# Fitting a minibinder to a greasy patch ringed with charge

How do you cover a patch of hydrophobic side chains without stranding the charged groups around it? That is the problem posed by this largely helical site on a type I restriction modification DNA specificity domain-containing protein from Bacillota. Every structure and binding effect described here is computed, not measured.

The target, possibly one domain of the protein: MRAEKQKLFEEGKIKKKDLEIPIVSQGDDNSYYEEVPYKIPENWEWVKLGSIGIWNSGATPPKANCSYYSSATIPWLLTGDLTDSYITNIPNKISELALKETSVKVNPTGSILIAMYGATVGKLGILTFPATTNQACCACSKLFQIEKLYLFYFLMAERNNFKFRAEGGAQPNISKNKIINTFIPLPPLPEQSRIVDKIEESFAIIDALI

The starting 72-residue minibinder: MKREEEIVALEEYARELLKDPDPNEDAFEKILQKIIEYAKEGKISKREALVALIEFVIEFDWFKDLRKEEKR

Computed backbone of the complex, before any changes:
Amino acid sequence: MRAEKQKLFEEGKIKKKDLEIPIVSQGDDNSYYEEVPYKIPENWEWVKLGSIGIWNSGATPPKANCSYYSSATIPWLLTGDLTDSYITNIPNKISELALKETSVKVNPTGSILIAMYGATVGKLGILTFPATTNQACCACSKLFQIEKLYLFYFLMAERNNFKFRAEGGAQPNISKNKIINTFIPLPPLPEQSRIVDKIEESFAIIDALI
Amino acid sequence: MKREEEIVALEEYARELLKDPDPNEDAFEKILQKIIEYAKEGKISKREALVALIEFVIEFDWFKDLRKEEKR
């Protein structure tokens, strides 16, 4: 992540202040980084979401085949089921046959879901049980060295940026490719936990103002 | 939209506080109170207040140790 991504794309200009070194004098990474949104502390790092998780779109089993939807027990999430919180209820189901015969995949408990298009673009959820989704949802099923709730809150804050990037083209949507190429400012794990705790404390205060 | 103008105003308020931070003041607490004020006045929705809070926590480094830390 630190070194691996920098060569892939055009330069973001990123200043490294600490271990990665502000490139200002050294120039070694100037060809490897995209432009980053803002300056971050020396012990933080800009990373792409594709490097900190495994991301996959869902699928819709062909609706003309009724056996994919009959005797159905496998949760199949539609983006309208997203809650911007933990997901405890998925009314729609698909059959075991659908899992066997189509490209739909089961996402494990704890996967972060994000809507990629439609009226709910950018809406989130965290699975509390294994489930599949339709093609309008992207799932992050595995994380690497990032707190789940830190990523979740980051995506919540990023929602308008996702929408506005699409607004230049008139229709709000995001793609898996756009998601995995998004930068996240990544502090050390203990600081991620502190940030999550502070966000949740402040949310409780704001919630009390209803 | 008009709510965007209010978010920009919050960002400006936060930026001014951080330009010359007072080590005897809790800048995060002042920003949180301003967000709450805007929400109570109907200038921003509750959801917009939550998003603004997340953005300030992540984008403004003062949160990590506001009591005694200096930013560089």

The binder meets the site with its second and third helices. Each design changes the binder's parent sequence, meaning the best so far, and is compared with it.

## 1. D65Y

Binder Asp65, in helix 3, only grazes target Arg194. With tyrosine there, predicted binding is about the same. The pose shifts and the ring merely brushes target Glu191, so the parent sequence stays.

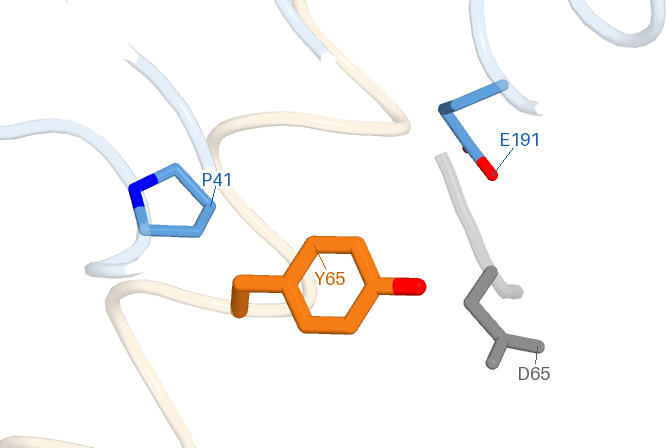
D65Y near target Pro41 and Glu191, with the old binder laid onto the new pose, the old side chain gray, the new one orange and target residues blue. The close-ups each come from a single predicted structure, whose polar contacts are dashed; the discussion ignores those that don't recur across predictions.

## 2. E59W

Binder Glu59, also in helix 3, has no steady target contact. The design is predicted to bind more tightly and becomes the parent sequence.

Trp59 finds no steady partner either, but its neighbors do: Asp61 packs against target Ile195, Trp62 hydrogen-bonds to the backbone of target Lys39, and Asp65 to target Trp44. The effect is probably indirect, through how the helix sits.

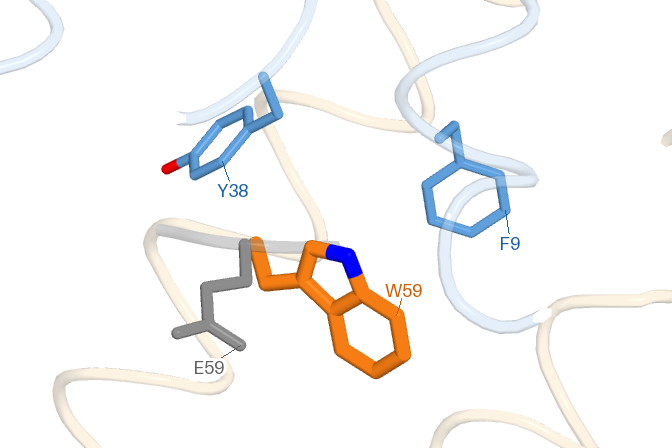
E59W with target Phe9 and Tyr38.

## 3. L50Y and D61Y

Binder Leu50 rests on target Phe203 and Ile206, while Asp61 touches target Ile195 close to the like-charged Glu191. The calculation strongly favors the pair, and both carry forward.

Tyr50 keeps leucine's contacts and adds a hydrogen bond to target Asp207. Tyr61 removes a likely repulsion and spreads across target Glu191, Arg194, Ile195 and Lys198, the last of which binder Phe60 now reaches too. Tyrosine plausibly suits such borders, offering a ring for packing and a polar tip, though the two changes' shares are unknown.

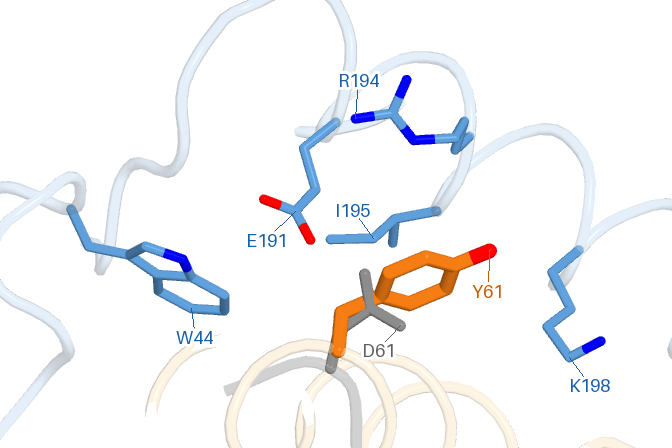
D61Y with target Trp44, Glu191, Arg194, Ile195 and Lys198.

## 4. A49M, D65P and R67K

Binder Ala49 and Arg67 skim target Ile206 and Lys13, respectively; Asp65 now lies against target Pro41 and hydrogen-bonds to Trp44. This design is predicted to bind much more weakly and is dropped.

Met49 packs against target Ile206, but Pro65 and Lys67 hold nothing steadily. The pose shifts, and helix 2 loses contacts with target Ser202, Leu209 and Ile210. Proline, which disrupts helical hydrogen bonding, is a reasonable suspect.

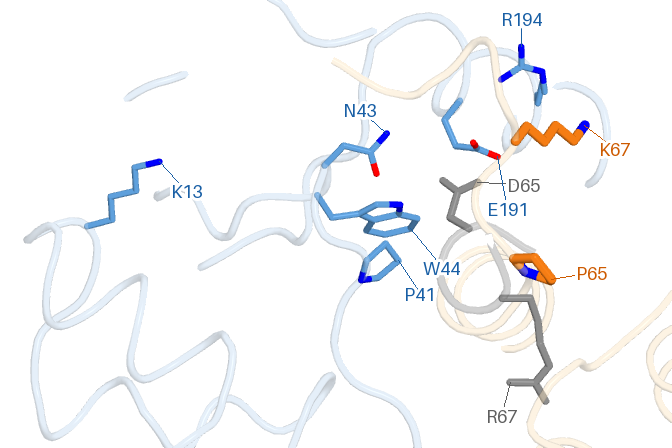
D65P and R67K with target Lys13, Pro41, Asn43, Trp44, Glu191 and Arg194.

## 5. V57I and E69M

Binder Val57 nestles against target Ile195, Lys198 and Ile199. Glu69 hydrogen-bonds to the backbone of target Glu42, despite their like charges. The predicted effect is negative, and neither change is kept.

Ile57 loses target Ile195, Met69 trades the hydrogen bond for packing on target Asn43, and binder Leu32 and Phe60 lose contacts. Crowding at position 57 or the missing bond could be responsible.

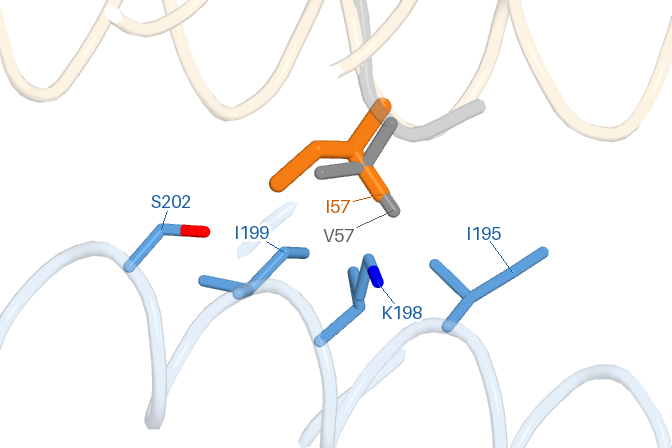
V57I with target Ile195, Lys198, Ile199 and Ser202.

## 6. E16D

Binder Glu16, in helix 1, has no lasting target contact. Shortening it is essentially neutral in the calculation, so the parent sequence stands. Asp16 also stays clear, although binder Ile58 picks up target Tyr150.

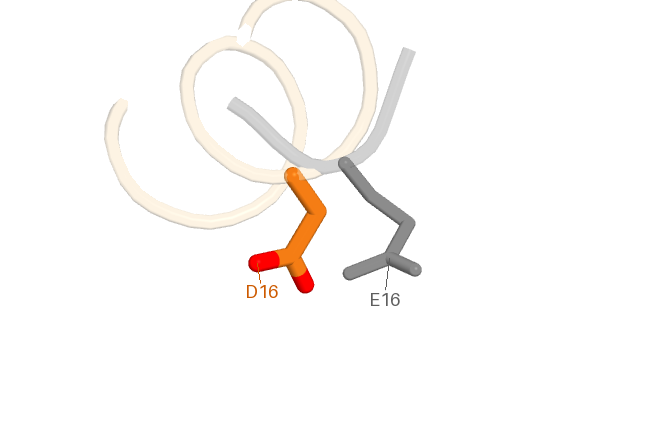
E16D, with no target residue close enough to draw.

## 7. L53Q and R67V

Binder Leu53 sits on target Ser202, Phe203 and Ile206, while Arg67 brushes target Lys13. The calculation disfavors the pair, and both are discarded.

Gln53 hydrogen-bonds to target Ser202 but loses Phe203, and Val67 has no steady partner. A polar amide is probably a poor substitute for leucine on this greasy surface, though neither change is tested alone.

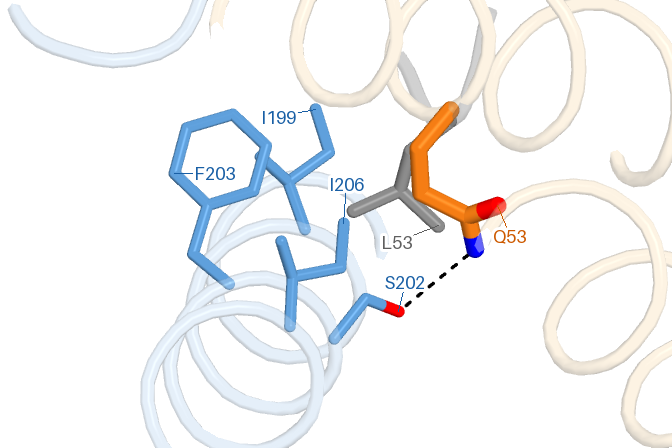
L53Q with target Ile199, Ser202, Phe203 and Ile206.

## 8. L66M

Binder Leu66 leans on target Pro41. Predicted binding hardly moves, and the change is not adopted. Flexible Met66 reaches target Lys39 as well, to no clear benefit.

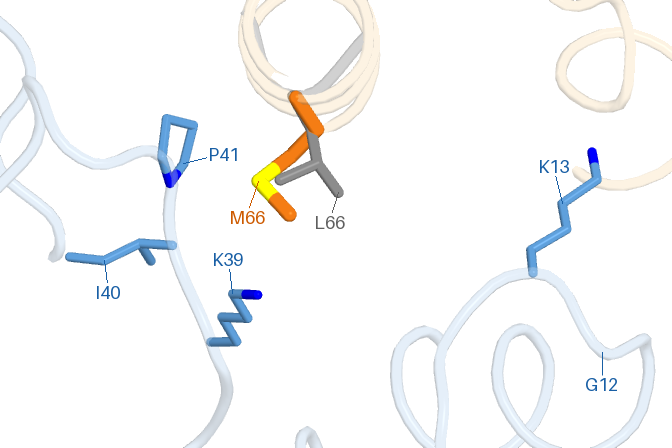
L66M with target Gly12, Lys13, Lys39, Ile40 and Pro41.

## 9. R15Q

Binder Arg15, in helix 1, grazes target Lys16. The predicted effect is negligible, leaving the parent sequence in place. Gln15 loses a contact that apparently matters little.

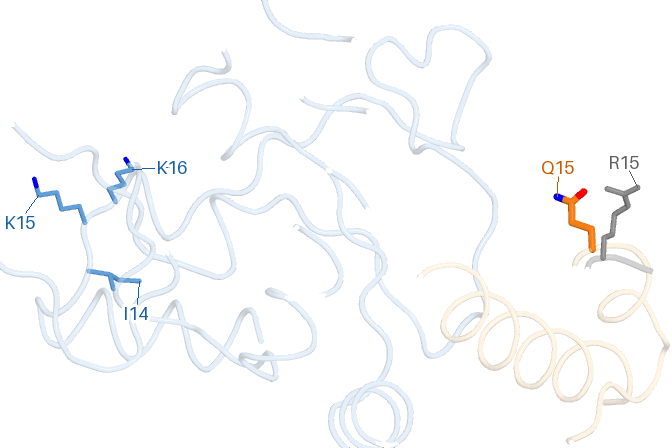
R15Q with target Ile14, Lys15 and Lys16.

## 10. R15Y, E16D and L66M

Binder Arg15 brushes target Lys16, Glu16 has no steady partner, and Leu66 rests on target Pro41. This combination is predicted to bind more tightly, and all three changes join the parent sequence.

Tyr15 just reaches target Asp18, Asp16 remains free, and Met66 adds target Lys39. E16D and L66M are each neutral alone, pointing to Tyr15 or a combined effect, but these modest contacts do not explain the gain.

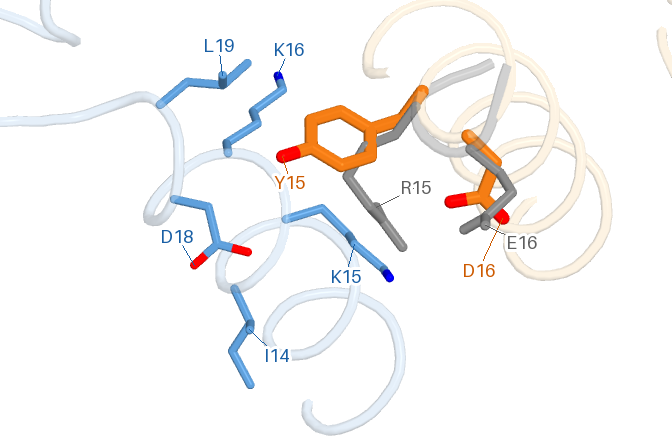
R15Y and E16D with target Ile14, Lys15, Lys16, Asp18 and Leu19.

## 11. R47K, E55D and D65N

Binder Arg47 forms a salt bridge with target Asp84, near the like-charged Arg159. Glu55 skims target Ala157, and Asp65 holds target Pro41 and Trp44. The calculation shows no clear preference, so nothing carries forward.

Lys47 loses the bridge, Asp55 still skims target Ala157, and Asn65 moves its hydrogen bond from target Trp44 to Glu191. Relief of charge repulsion may offset the lost bridge.

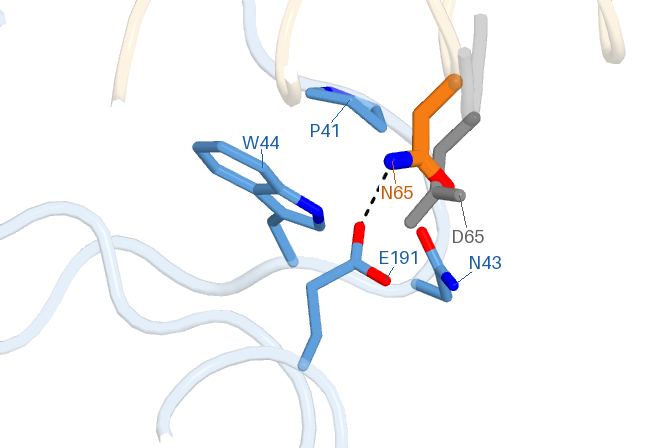
D65N with target Pro41, Asn43, Trp44 and Glu191.

## 12. E4Q, E12Y and K40F

Binder Glu4 has no steady partner, Glu12 grazes target Lys15, and Lys40 packs against target Leu209. Predicted binding is about level, and the parent sequence remains. Gln4 and Tyr12 make no lasting contact and Phe40 only brushes target Leu209, suggesting these edges tolerate variety.

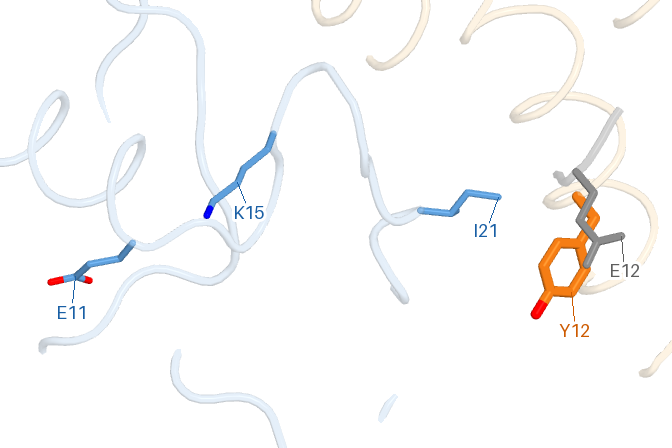
E12Y with target Glu11, Lys15 and Ile21.

## 13. K40S, I54Q and E55L

Binder Lys40 meets target Leu209, Glu55 skims target Ala157, and Ile54 sits among target Tyr153, Met156, Ala157, Ile199 and Phe203. The design is predicted to bind more weakly and is set aside.

Ser40 and Leu55 make only glancing contacts. Gln54 loses target Ala157 and puts an amide in a largely nonpolar pocket, the likeliest cost given that positions 40 and 55 tolerate other changes.

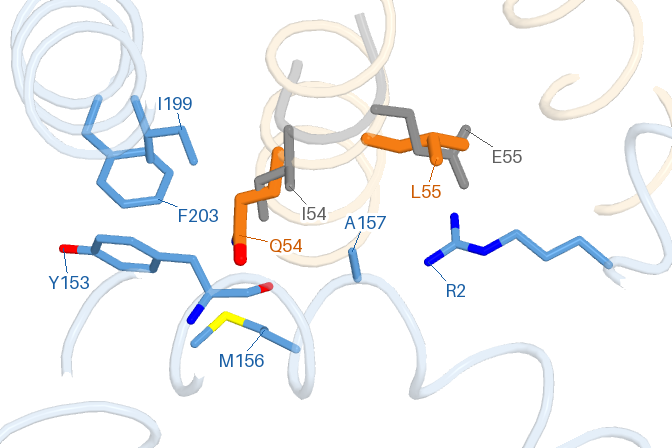
I54Q and E55L with target Arg2, Tyr153, Met156, Ala157, Ile199 and Phe203.

## 14. L32T, R47V and Y50V

Binder Leu32 covers target Ser202, Ile205 and Ile206; Arg47 pairs with target Asp84; and Tyr50 engages target Phe203, Ile206 and Asp207. The predicted effect is negative, so the parent sequence holds.

Thr32 retains only light contacts, Val47 loses the salt bridge, and Val50 keeps just target Phe203. These shorter side chains probably leave too much surface uncovered.

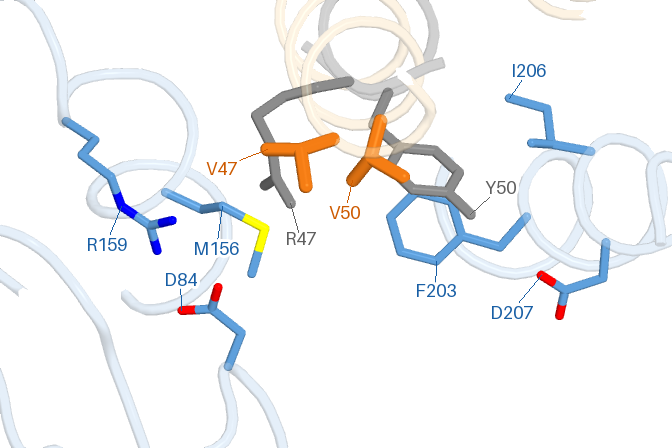
Y50V and R47V with target Asp84, Met156, Arg159, Phe203, Ile206 and Asp207.

## 15. V8D and L53K

Binder Val8 grazes target Leu8, and Leu53 lies on target Ser202, Phe203 and Ile206. The pair is strongly disfavored by the calculation and is not kept.

Asp8 contacts target Lys15. Lys53 hydrogen-bonds to target Ser202 and the Ile199 backbone but gives up leucine's packing. As with glutamine, hydrogen bonds seem not to repay that loss, and burying a charge may cost more, though Asp8 could contribute.

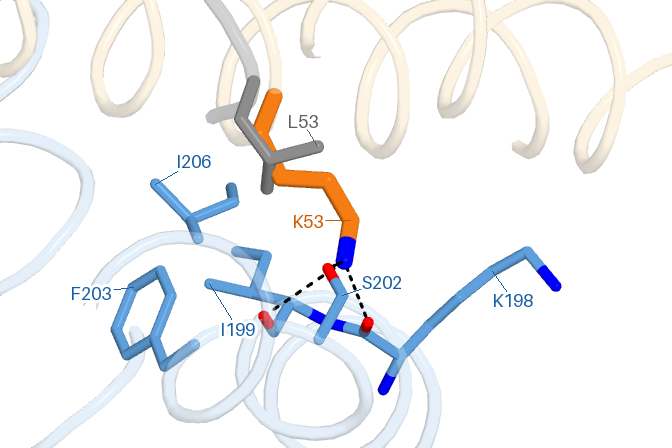
L53K with target Lys198, Ile199, Ser202, Phe203 and Ile206.

## 16. E12V

Binder Glu12 lightly touches target Lys15. Predicted binding is essentially unchanged, and the parent sequence stays. The pose shifts, and Val12, like tyrosine before it, finds no steady partner.

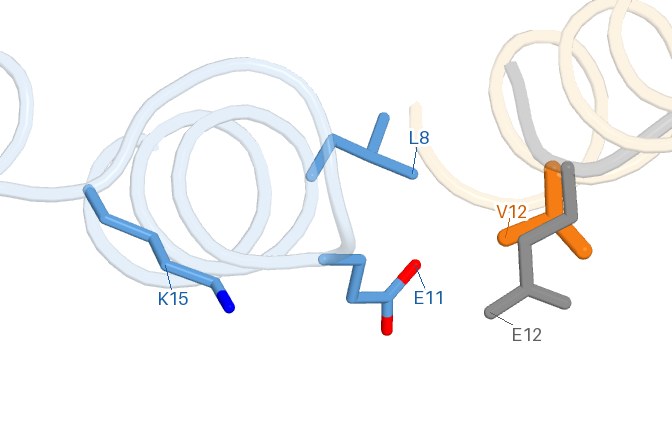
E12V with target Leu8, Glu11 and Lys15.

## What this target wants

Design 10 is the best overall and is predicted to bind much more tightly than the start, with a confidently modelled interface. It carries R15Y, E16D, L50Y, E59W, D61Y and L66M.

Its sequence: MKREEEIVALEEYAYDLLKDPDPNEDAFEKILQKIIEYAKEGKISKREAYVALIEFVIWFYWFKDMRKEEKR

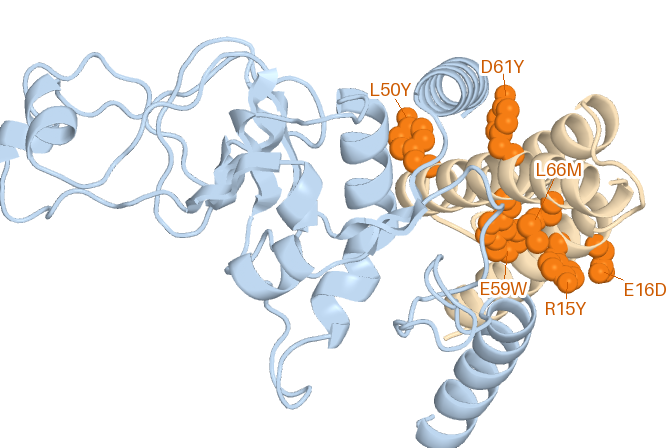
The final complex, with the target pale blue, the binder pale orange and side chains that differ from the start as orange spheres.

The predictions favor a nonpolar center: binder Leu53, Ile54 and Val57 over the surface around target Ile199 and Phe203, with Leu32 and Ile36 covering target Ile205, Ile206 and Leu209. Where that surface meets charge, they favor tyrosines at binder positions 50 and 61, the first hydrogen-bonding to target Asp207 and the second lying along target Arg194 and Lys198.

Around the rim, binder Glu25, Lys46 and Arg47 form modelled salt bridges with target Lys198, Asp207 and Asp84, respectively. Binder Trp62, Asp65, Met66 and Glu69 hold the target loop from Lys39 to Trp44, apparently helped indirectly by Trp59.

The calculation disfavors designs with polar or charged side chains at binder positions 53 or 54, shorter ones at 32 and 50, isoleucine at 57 or proline at 65. Each of these comes bundled with other changes, so treat them as likely hazards.